# Substitutions in a nanobody against a bacterial CRM domain-containing protein

Target, a bacterial CRM domain-containing protein: MKQLKGSERTYLRGLAHHLKPVVIVGEQGITDKLIQATNEALDLHELIKVKFNSFKEQKKALAQEIEERTQSEMVGMIGHIAMFYRQQPDPKKRSIQLPKRSQEEAA

Starting nanobody (VHH): QVQLQESGGGLVQPGGSLRLSCAASGFTIRDYIMSWVRQAPGEGREWVSTINPYTGRTYYADSVEGRFTIARDNVKNTLYLLMDSLKSDDTAVYYCARQHLDGGLLGIPYWGQGTQVTVSS

Co-folded model of the target and the binder:
Amino acid sequence: MKQLKGSERTYLRGLAHHLKPVVIVGEQGITDKLIQATNEALDLHELIKVKFNSFKEQKKALAQEIEERTQSEMVGMIGHIAMFYRQQPDPKKRSIQLPKRSQEEAA
Amino acid sequence: QVQLQESGGGLVQPGGSLRLSCAASGFTIRDYIMSWVRQAPGEGREWVSTINPYTGRTYYADSVEGRFTIARDNVKNTLYLLMDSLKSDDTAVYYCARQHLDGGLLGIPYWGQGTQVTVSS
């Protein structure tokens, strides 16, 4: 999985500004149902917000678990909301276009 | 009825300038995230620039920053891309896109038909 550049993360955070959380981490933490819901949301929307209701001290660790289990990348966290990105493999279904990679700079 | 119509492309020499226009109908561009995206022959689509009304900011791909300017005219309901210091690598079809945002969720953008920009010596 290709790691996002700083400029890409900044762009994605800007897109996320008006998004609403579509996944809520409740009292049970990271469950298989939550991972399934997160995967489905990433497949449809590529960039989503996840809200952590109660576990403010643990939310960084929970976000890392979400990244690992959904193969996504957290692009930011504001308060109790984290933003996750995973590119749709089918270009025709993508919501987000990324900048061209810097292969041309390697000369 | 969302429609986007690009214009202003053409053939230009390296170092030259062009202004692309995207006339929008069926919505007010002031209220939406709008982008320019380009596609060179045999390549995927490459994001170029975005103007985000919610944050008040403009964003540019590293490859065009300092050379391109995204702007809008809310009276004419038109998005612009001002391109300076053009290079052969800028040759592509340029598309105007409205980011689809419904119920706080992103979807497939609305795309224009594209306008060809060719930079050759």

The site on the target comprised a helical face bearing T10, Y11, G14, L15 and H18, the following loop with L19, K20 and V22, a patch around H45 and L47, and the stretch from K93 to K100. In the starting design, the binder's CDR2 lay against the helix, while CDR3 reached the loop, the H45 patch and target residues K93 to I96. The framework covered target Y11 and Q97 to K100. Numbering is sequential along each chain and follows no antibody scheme.

All structures and binding outcomes here were predicted by computation, and none was measured.

## Trial 1: G104L

With G104L in CDR3, the nanobody was predicted to bind more weakly than the starting design, which remained the reference (the best design so far). The glycine had formed a backbone-to-backbone hydrogen bond with target K20. Leucine packed against K20 instead, and that contact apparently did not repay the lost bond.

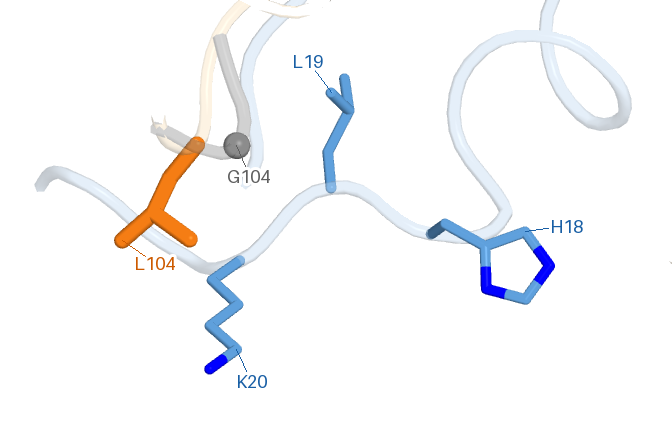
G104L beside target H18, L19 and K20, with the old side chain in gray, the new one in orange and target residues in blue. Here and below, any dashes link polar atoms that lie close in one sampled model; some don't hold up in repeat predictions, and the text doesn't count them.

## Trial 2: G107R

G107R in CDR3 made the modelled interaction much stronger, and the variant became the reference. Arginine kept the backbone hydrogen bond to target S95 and added packing against target H45. Elsewhere, binder Y59 gained contact with target Y11. A long side chain can lie along a histidine ring, and replacing glycine may also have steadied the loop.

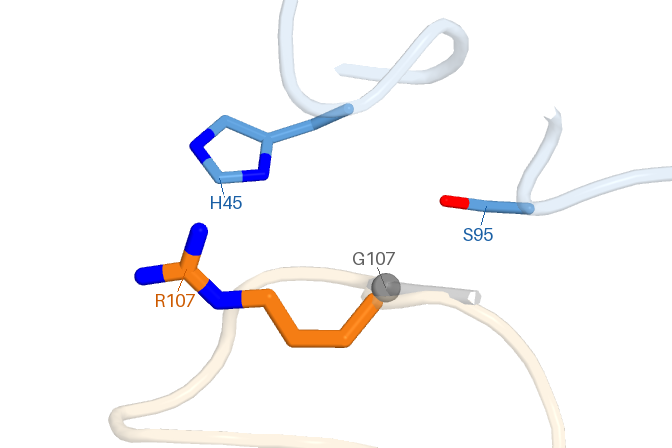
G107R with target H45 and S95.

## Trial 3: Q99F

Q99F in CDR3 came out far behind in the prediction. In the reference, the glutamine hydrogen-bonded to the backbone of target L15, having switched from target S95 in the starting design. Phenylalanine cannot form that bond, but the variant could not be placed reliably on the target, so the cause remained uncertain.

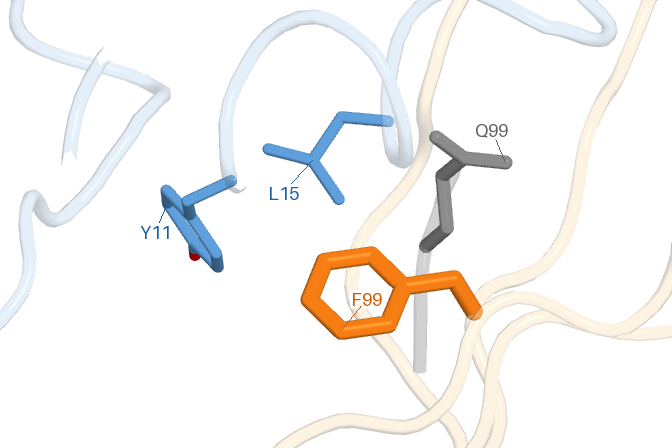
Q99F with target Y11 and L15.

## Trial 4: Y54T

The CDR2 substitution Y54T was predicted to bind much more weakly. The tyrosine had rested against target H18, and the variant gave no dependable binding geometry. The short, branched threonine may have been unable to replace the ring's broad contact in this version of the loop.

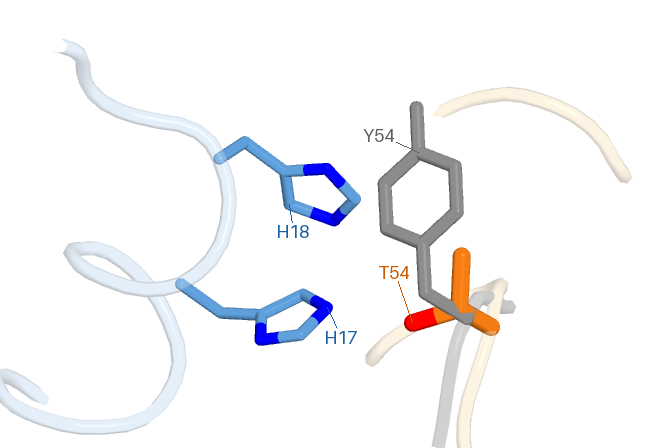
Y54T with target H17 and H18.

## Trial 5: T55A

The modelled interaction became much weaker with T55A, also in CDR2. The threonine had only grazed target H17, yet the alanine variant had no convincing placement. So slight a contact did not explain so large a loss.

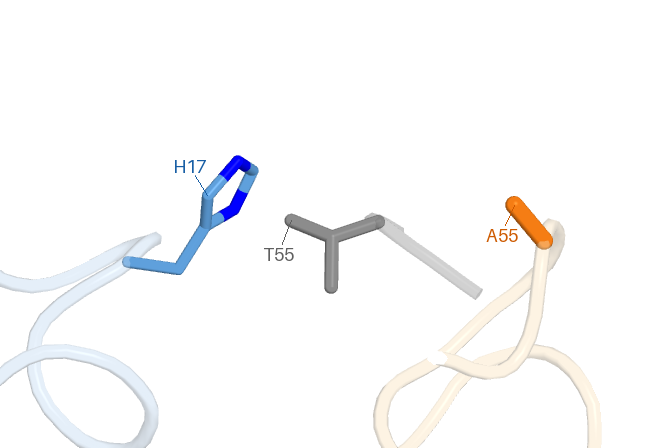
T55A laid onto the reference pose, beside target H17.

## Trial 6: Y54S/L101Y/R107E/P109E

Y54S/L101Y/R107E/P109E fell far behind in the prediction. In the reference, binder Y54, R107 and P109 had packed against target H18, H45 and S95 respectively, while binder L101 brushed target H18 and L19. No trustworthy complex emerged. Removing a ring from CDR2 and putting two acidic side chains into CDR3 could both have hurt, but their effects could not be separated.

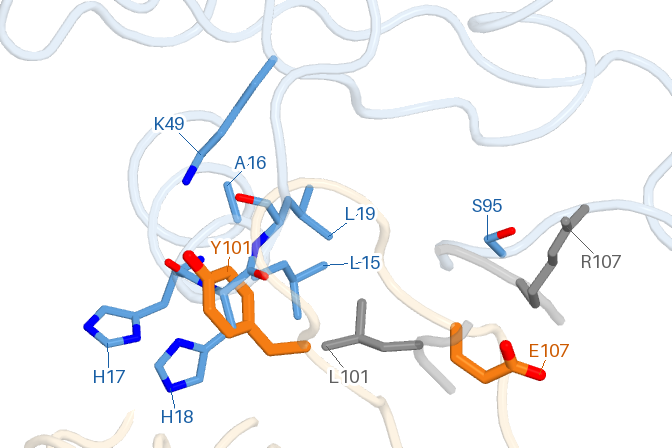
L101Y and R107E laid onto the reference pose, with target residues including H18, L19, K49 and S95.

## Trial 7: T55S/L101I/L105R/I108P

Predicted binding was much weaker for T55S/L101I/L105R/I108P. Binder L105 had lain against target V22 and H45, and binder I108 against target K93, whereas T55 and L101 made only marginal contact with the target. The variant's position was unresolved. A charged arginine beside the nonpolar target V22 was one plausible cause among the four substitutions.

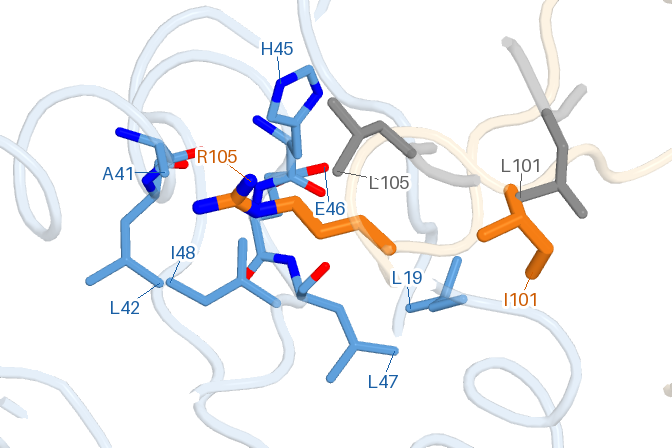
L105R and L101I laid onto the reference pose, with target residues including L19, H45 and L47.

## Trial 8: L105I

L105I alone left the nanobody far behind in the prediction. Isoleucine contacted target V22 and H45 just as leucine had, so no lost partner accounted for the result. It branches closer to the backbone, which may have suited this part of CDR3 poorly despite the similar size and hydrophobicity.

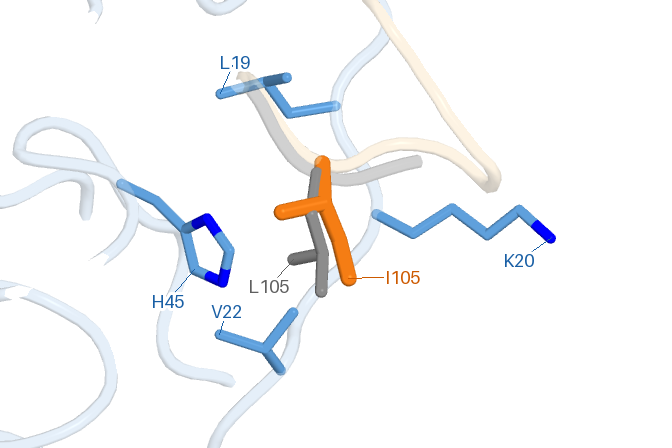
L105I with target L19, K20, V22 and H45.

## Trial 9: T50Q/Y59Q/Q99M/L106Y

T50Q/Y59Q/Q99M/L106Y greatly weakened the modelled interaction. Binder L106 had nestled among target L19, L47 and I96, with a backbone hydrogen bond to target H45. Binder T50, Y59 and Q99 had held the target helix at T10, Y11 and L15.

The variant docked differently. Its Y106 met target Q87, Q88 and P89, its Q50 touched target P89, its Q59 hydrogen-bonded to target D43, and its M99 had no stable partner. Tyrosine may have been too large for the leucine's hydrophobic niche, although it was not tested alone.

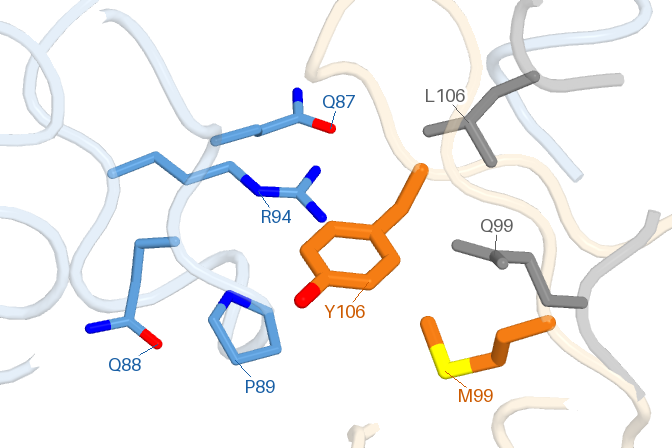
L106Y and Q99M, with the old binder laid onto the new pose, near target Q87, Q88, P89 and R94.

## Trial 10: R30S/Y54E/R107S/I108L

The R30S/Y54E/R107S/I108L variant was predicted to bind far more weakly. Binder position 30 had no steady contact before or after, and L108 took over the packing against target K93. Binder E54 stayed against target H18 and gained hydrogen bonds to target H17 and H18. Binder S107 kept the backbone bond to target S95 but lost the packing against H45. That loss may have contributed, and the added hydrogen bonds did not rescue the combination.

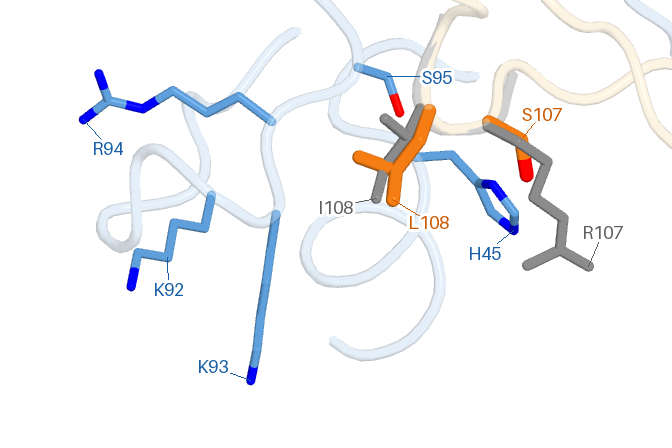
I108L and R107S with target H45 and K92 to S95.

## Trial 11: G104E

G104E finished far behind the reference in the prediction. Glutamate might seem a natural partner for target K20, but the glycine had bonded to that lysine's backbone, where charge pairing offers little. No reliable bound arrangement was found for the variant.

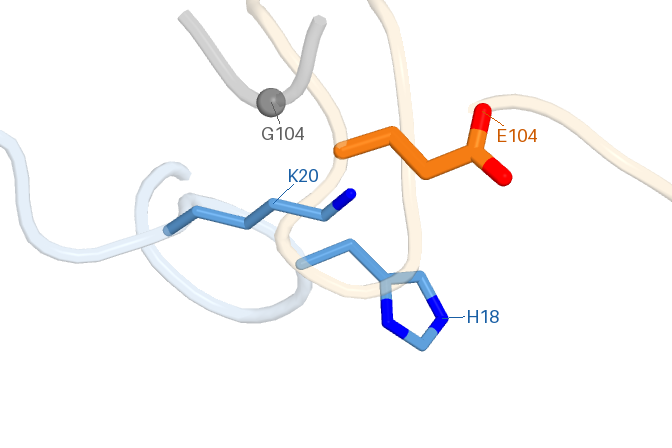
G104E laid onto the reference pose, near target H18 and K20.

## Trial 12: L101R

With L101R in CDR3, the modelled interaction grew much weaker. The leucine had lightly touched target H18 and L19, and the variant could not be docked with confidence. A long, charged side chain was probably a poor neighbor for the hydrophobic target L19.

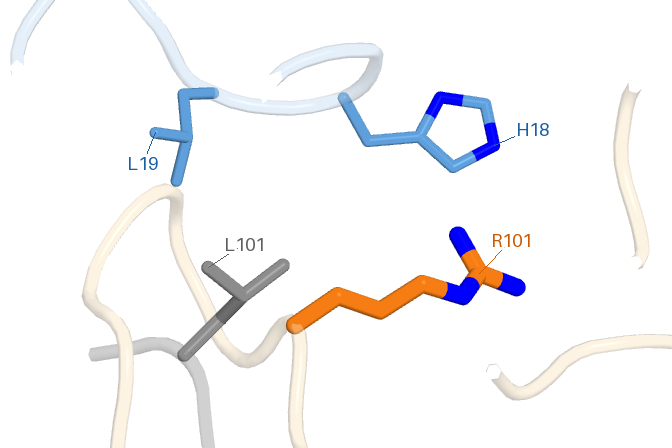
L101R with target H18 and L19.

## Trial 13: G104V

G104V was predicted to bind much more weakly. The variant had no well-defined placement, leaving the fate of the backbone bond to target K20 unknown. Leucine, glutamate and valine had now all lost to glycine, suggesting that the loop needed its small size or backbone freedom here.

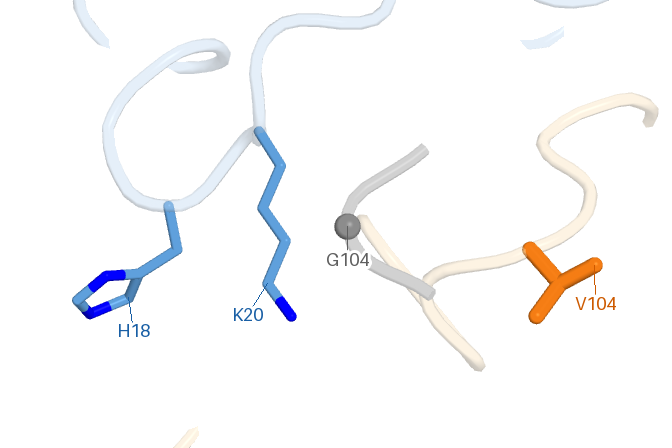
G104V laid onto the reference pose, near target H18 and K20.

## Trial 14: I33V/Y59I/G103W/I108W

The prediction put I33V/Y59I/G103W/I108W far behind. Binder I33 in CDR1 had contacted target L15, and binder Y59 had covered target T10 and Y11. In CDR3, G103 had skimmed target K20 and I108 had leaned on target K93. The substitutions trimmed side chains facing the helix and added considerable bulk to CDR3. Either change could have hurt, and there was no credible complex to distinguish them.

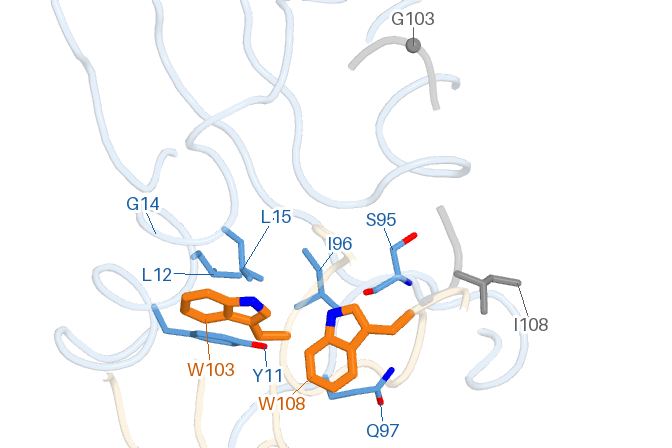
G103W and I108W laid onto the reference pose, with target residues including Y11, L15, S95 and I96.

## Trial 15: Y54E/L101I/R107I/I108P

Y54E/L101I/R107I/I108P made the modelled interaction far weaker. Binder E54 packed against target H18 and hydrogen-bonded to it, and binder I101 sat more firmly against target L19 than leucine had. However, binder I107 lost the backbone bond to target S95 and only grazed that residue and H45, while binder P108 merely brushed target K93 to S95. This loosening of CDR3 may have outweighed the new contacts.

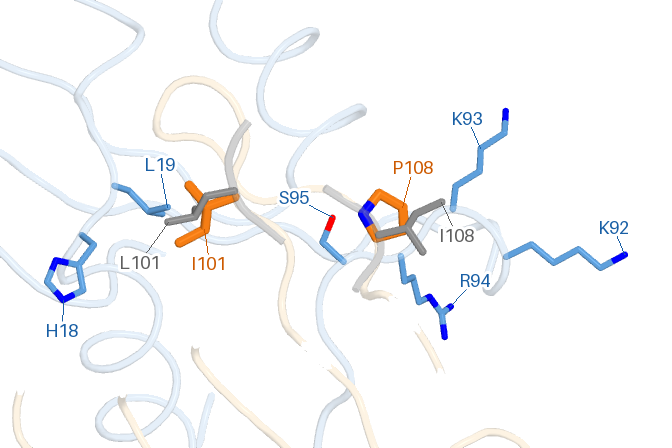
I108P and L101I with target H18, L19 and K92 to S95.

## Trial 16: T50N/N52L/Q99F/R107T

Much weaker binding was predicted for T50N/N52L/Q99F/R107T. Binder F99 packed against target L15 in place of the glutamine's hydrogen bond, and binder T107 kept the backbone bond to target S95 without packing against H45.

CDR2 lost much of its hold. N50 made only faint contact with target Y11 and L15, and L52 gave up the asparagine's bond to the backbone of target G14. Binder Y54 lost its packing against target H18, as did binder Y59 against target T10 and Y11. This broad retreat from the helix plausibly contributed to the result.

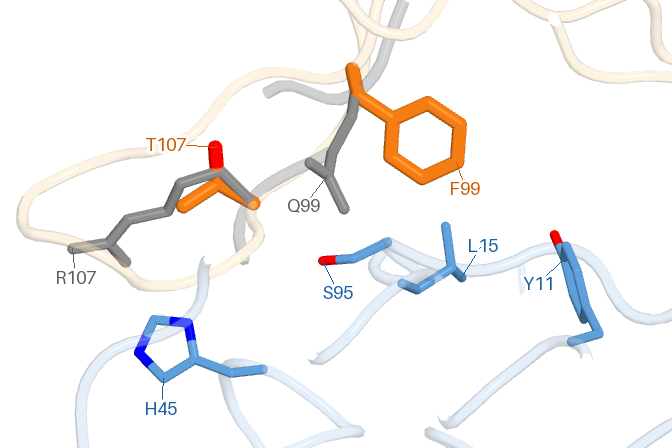
R107T and Q99F with target Y11, L15, H45 and S95.

## Trial 17: I29V/N52L/L101I/I108P

I29V/N52L/L101I/I108P came out ahead in the prediction and became the reference, with G107R retained. Binder I101 turned a glancing contact into packing against target L19, and binder P108 lay against target R94 as well as K93. Position 29 in CDR1 had no steady target contact with either side chain.

Binder L52 traded the hydrogen bond to target G14 for light contact with target G14, L15 and H18. Around it, binder I33 gained packing against target H18 as Y54 lost it, and binder W47 and T50 both gained hydrogen bonds to target Y11.

No single substitution could be credited. L101I and I108P had also appeared in trials 7 and 15, where binder L105 or R107 was replaced, so their value may have depended on keeping those neighbors.

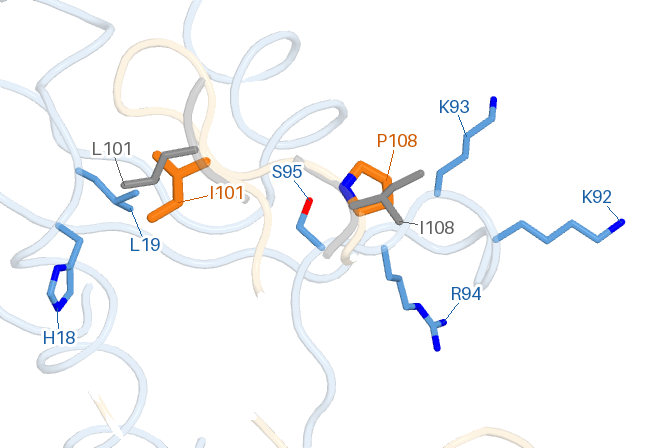
I108P and L101I beside target H18, L19 and K92 to S95.

## Trial 18: Q99F/H100N

With Q99F/H100N, the nanobody was predicted to bind more tightly, and both substitutions were kept. In the trial 17 reference, binder Q99 hydrogen-bonded to the backbone of target S95. Phenylalanine exchanged that bond for packing against target L15, a good nonpolar match. Binder position 100 had no lasting target contact before or after.

Q99F had come out far behind alone in trial 3 and in combination in trial 16. The rearranged contacts along the target helix may have made room for the ring, or H100N may have helped indirectly. The trials did not separate these explanations.

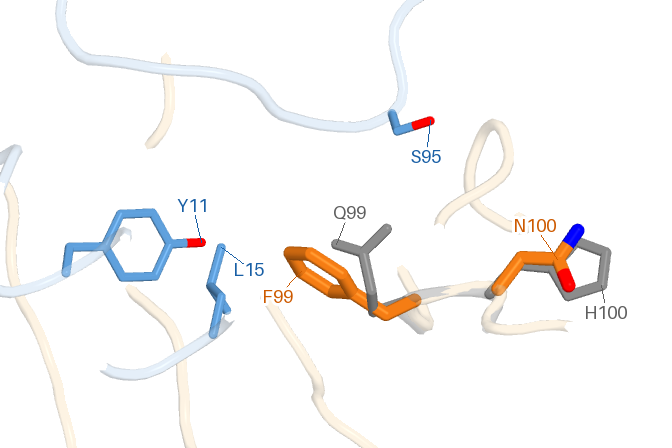
Q99F and H100N with target Y11, L15 and S95.

## Final design: I29V/N52L/Q99F/H100N/L101I/G107R/I108P

The best design overall carried the substitutions from trials 2, 17 and 18. It was predicted to bind much more tightly than the starting nanobody, and its interface was modelled with confidence.

Final sequence: QVQLQESGGGLVQPGGSLRLSCAASGFTVRDYIMSWVRQAPGEGREWVSTILPYTGRTYYADSVEGRFTIARDNVKNTLYLLMDSLKSDDTAVYYCARFNIDGGLLRPPYWGQGTQVTVSS

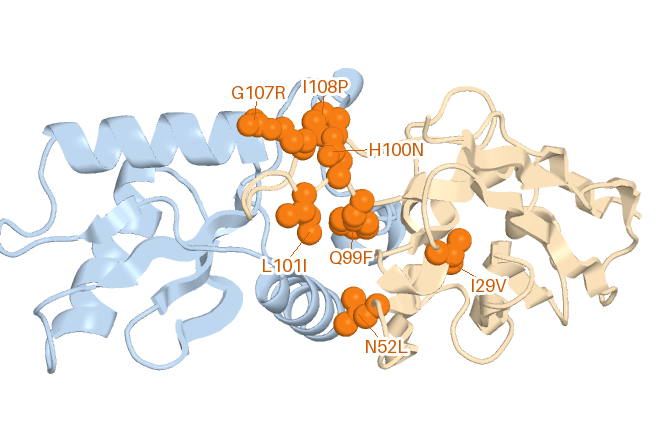
The whole final complex, with the target in pale blue, the binder in pale orange and side chains that differ from the start as orange spheres.

## What the predictions favored against this target

The predictions favored closely fitting nonpolar side chains in CDR3: F99 against target L15, I101 against target L19, L105 against target V22 and H45, and L106 among target L19, L47 and I96. Binder P108 and P109 lined target K93 to S95. Backbone hydrogen bonds tied binder G104, L106 and R107 to target K20, H45 and S95 respectively. Arginine at binder position 107 was the only gain isolated by a single substitution. Its packing against target H45 was absent from the final model, so part of its benefit may have come from shaping the loop.

On the target helix, H18 was covered by the binder's nonpolar I33, L52 and P53. Target Y11 took hydrogen bonds from binder W47 and T50 and packing from the aromatic Y59, while target S7 bonded to binder D62. The framework, never varied, also held target Q97 to K100 through V37, E46, W47, A61 and W111, with a salt bridge from binder E43 to target K100.

The predictions argued against replacing binder G104, changing L105 even to isoleucine, putting arginine at 101, or shrinking Y54 and T55, at least in the original CDR2. Every combination that replaced binder R107 or L106 also fell far behind. Binder L52, F99, I101 and P108 appeared in both gains and losses, so the predictions supported them within the final combination and gave no assurance that each would help alone.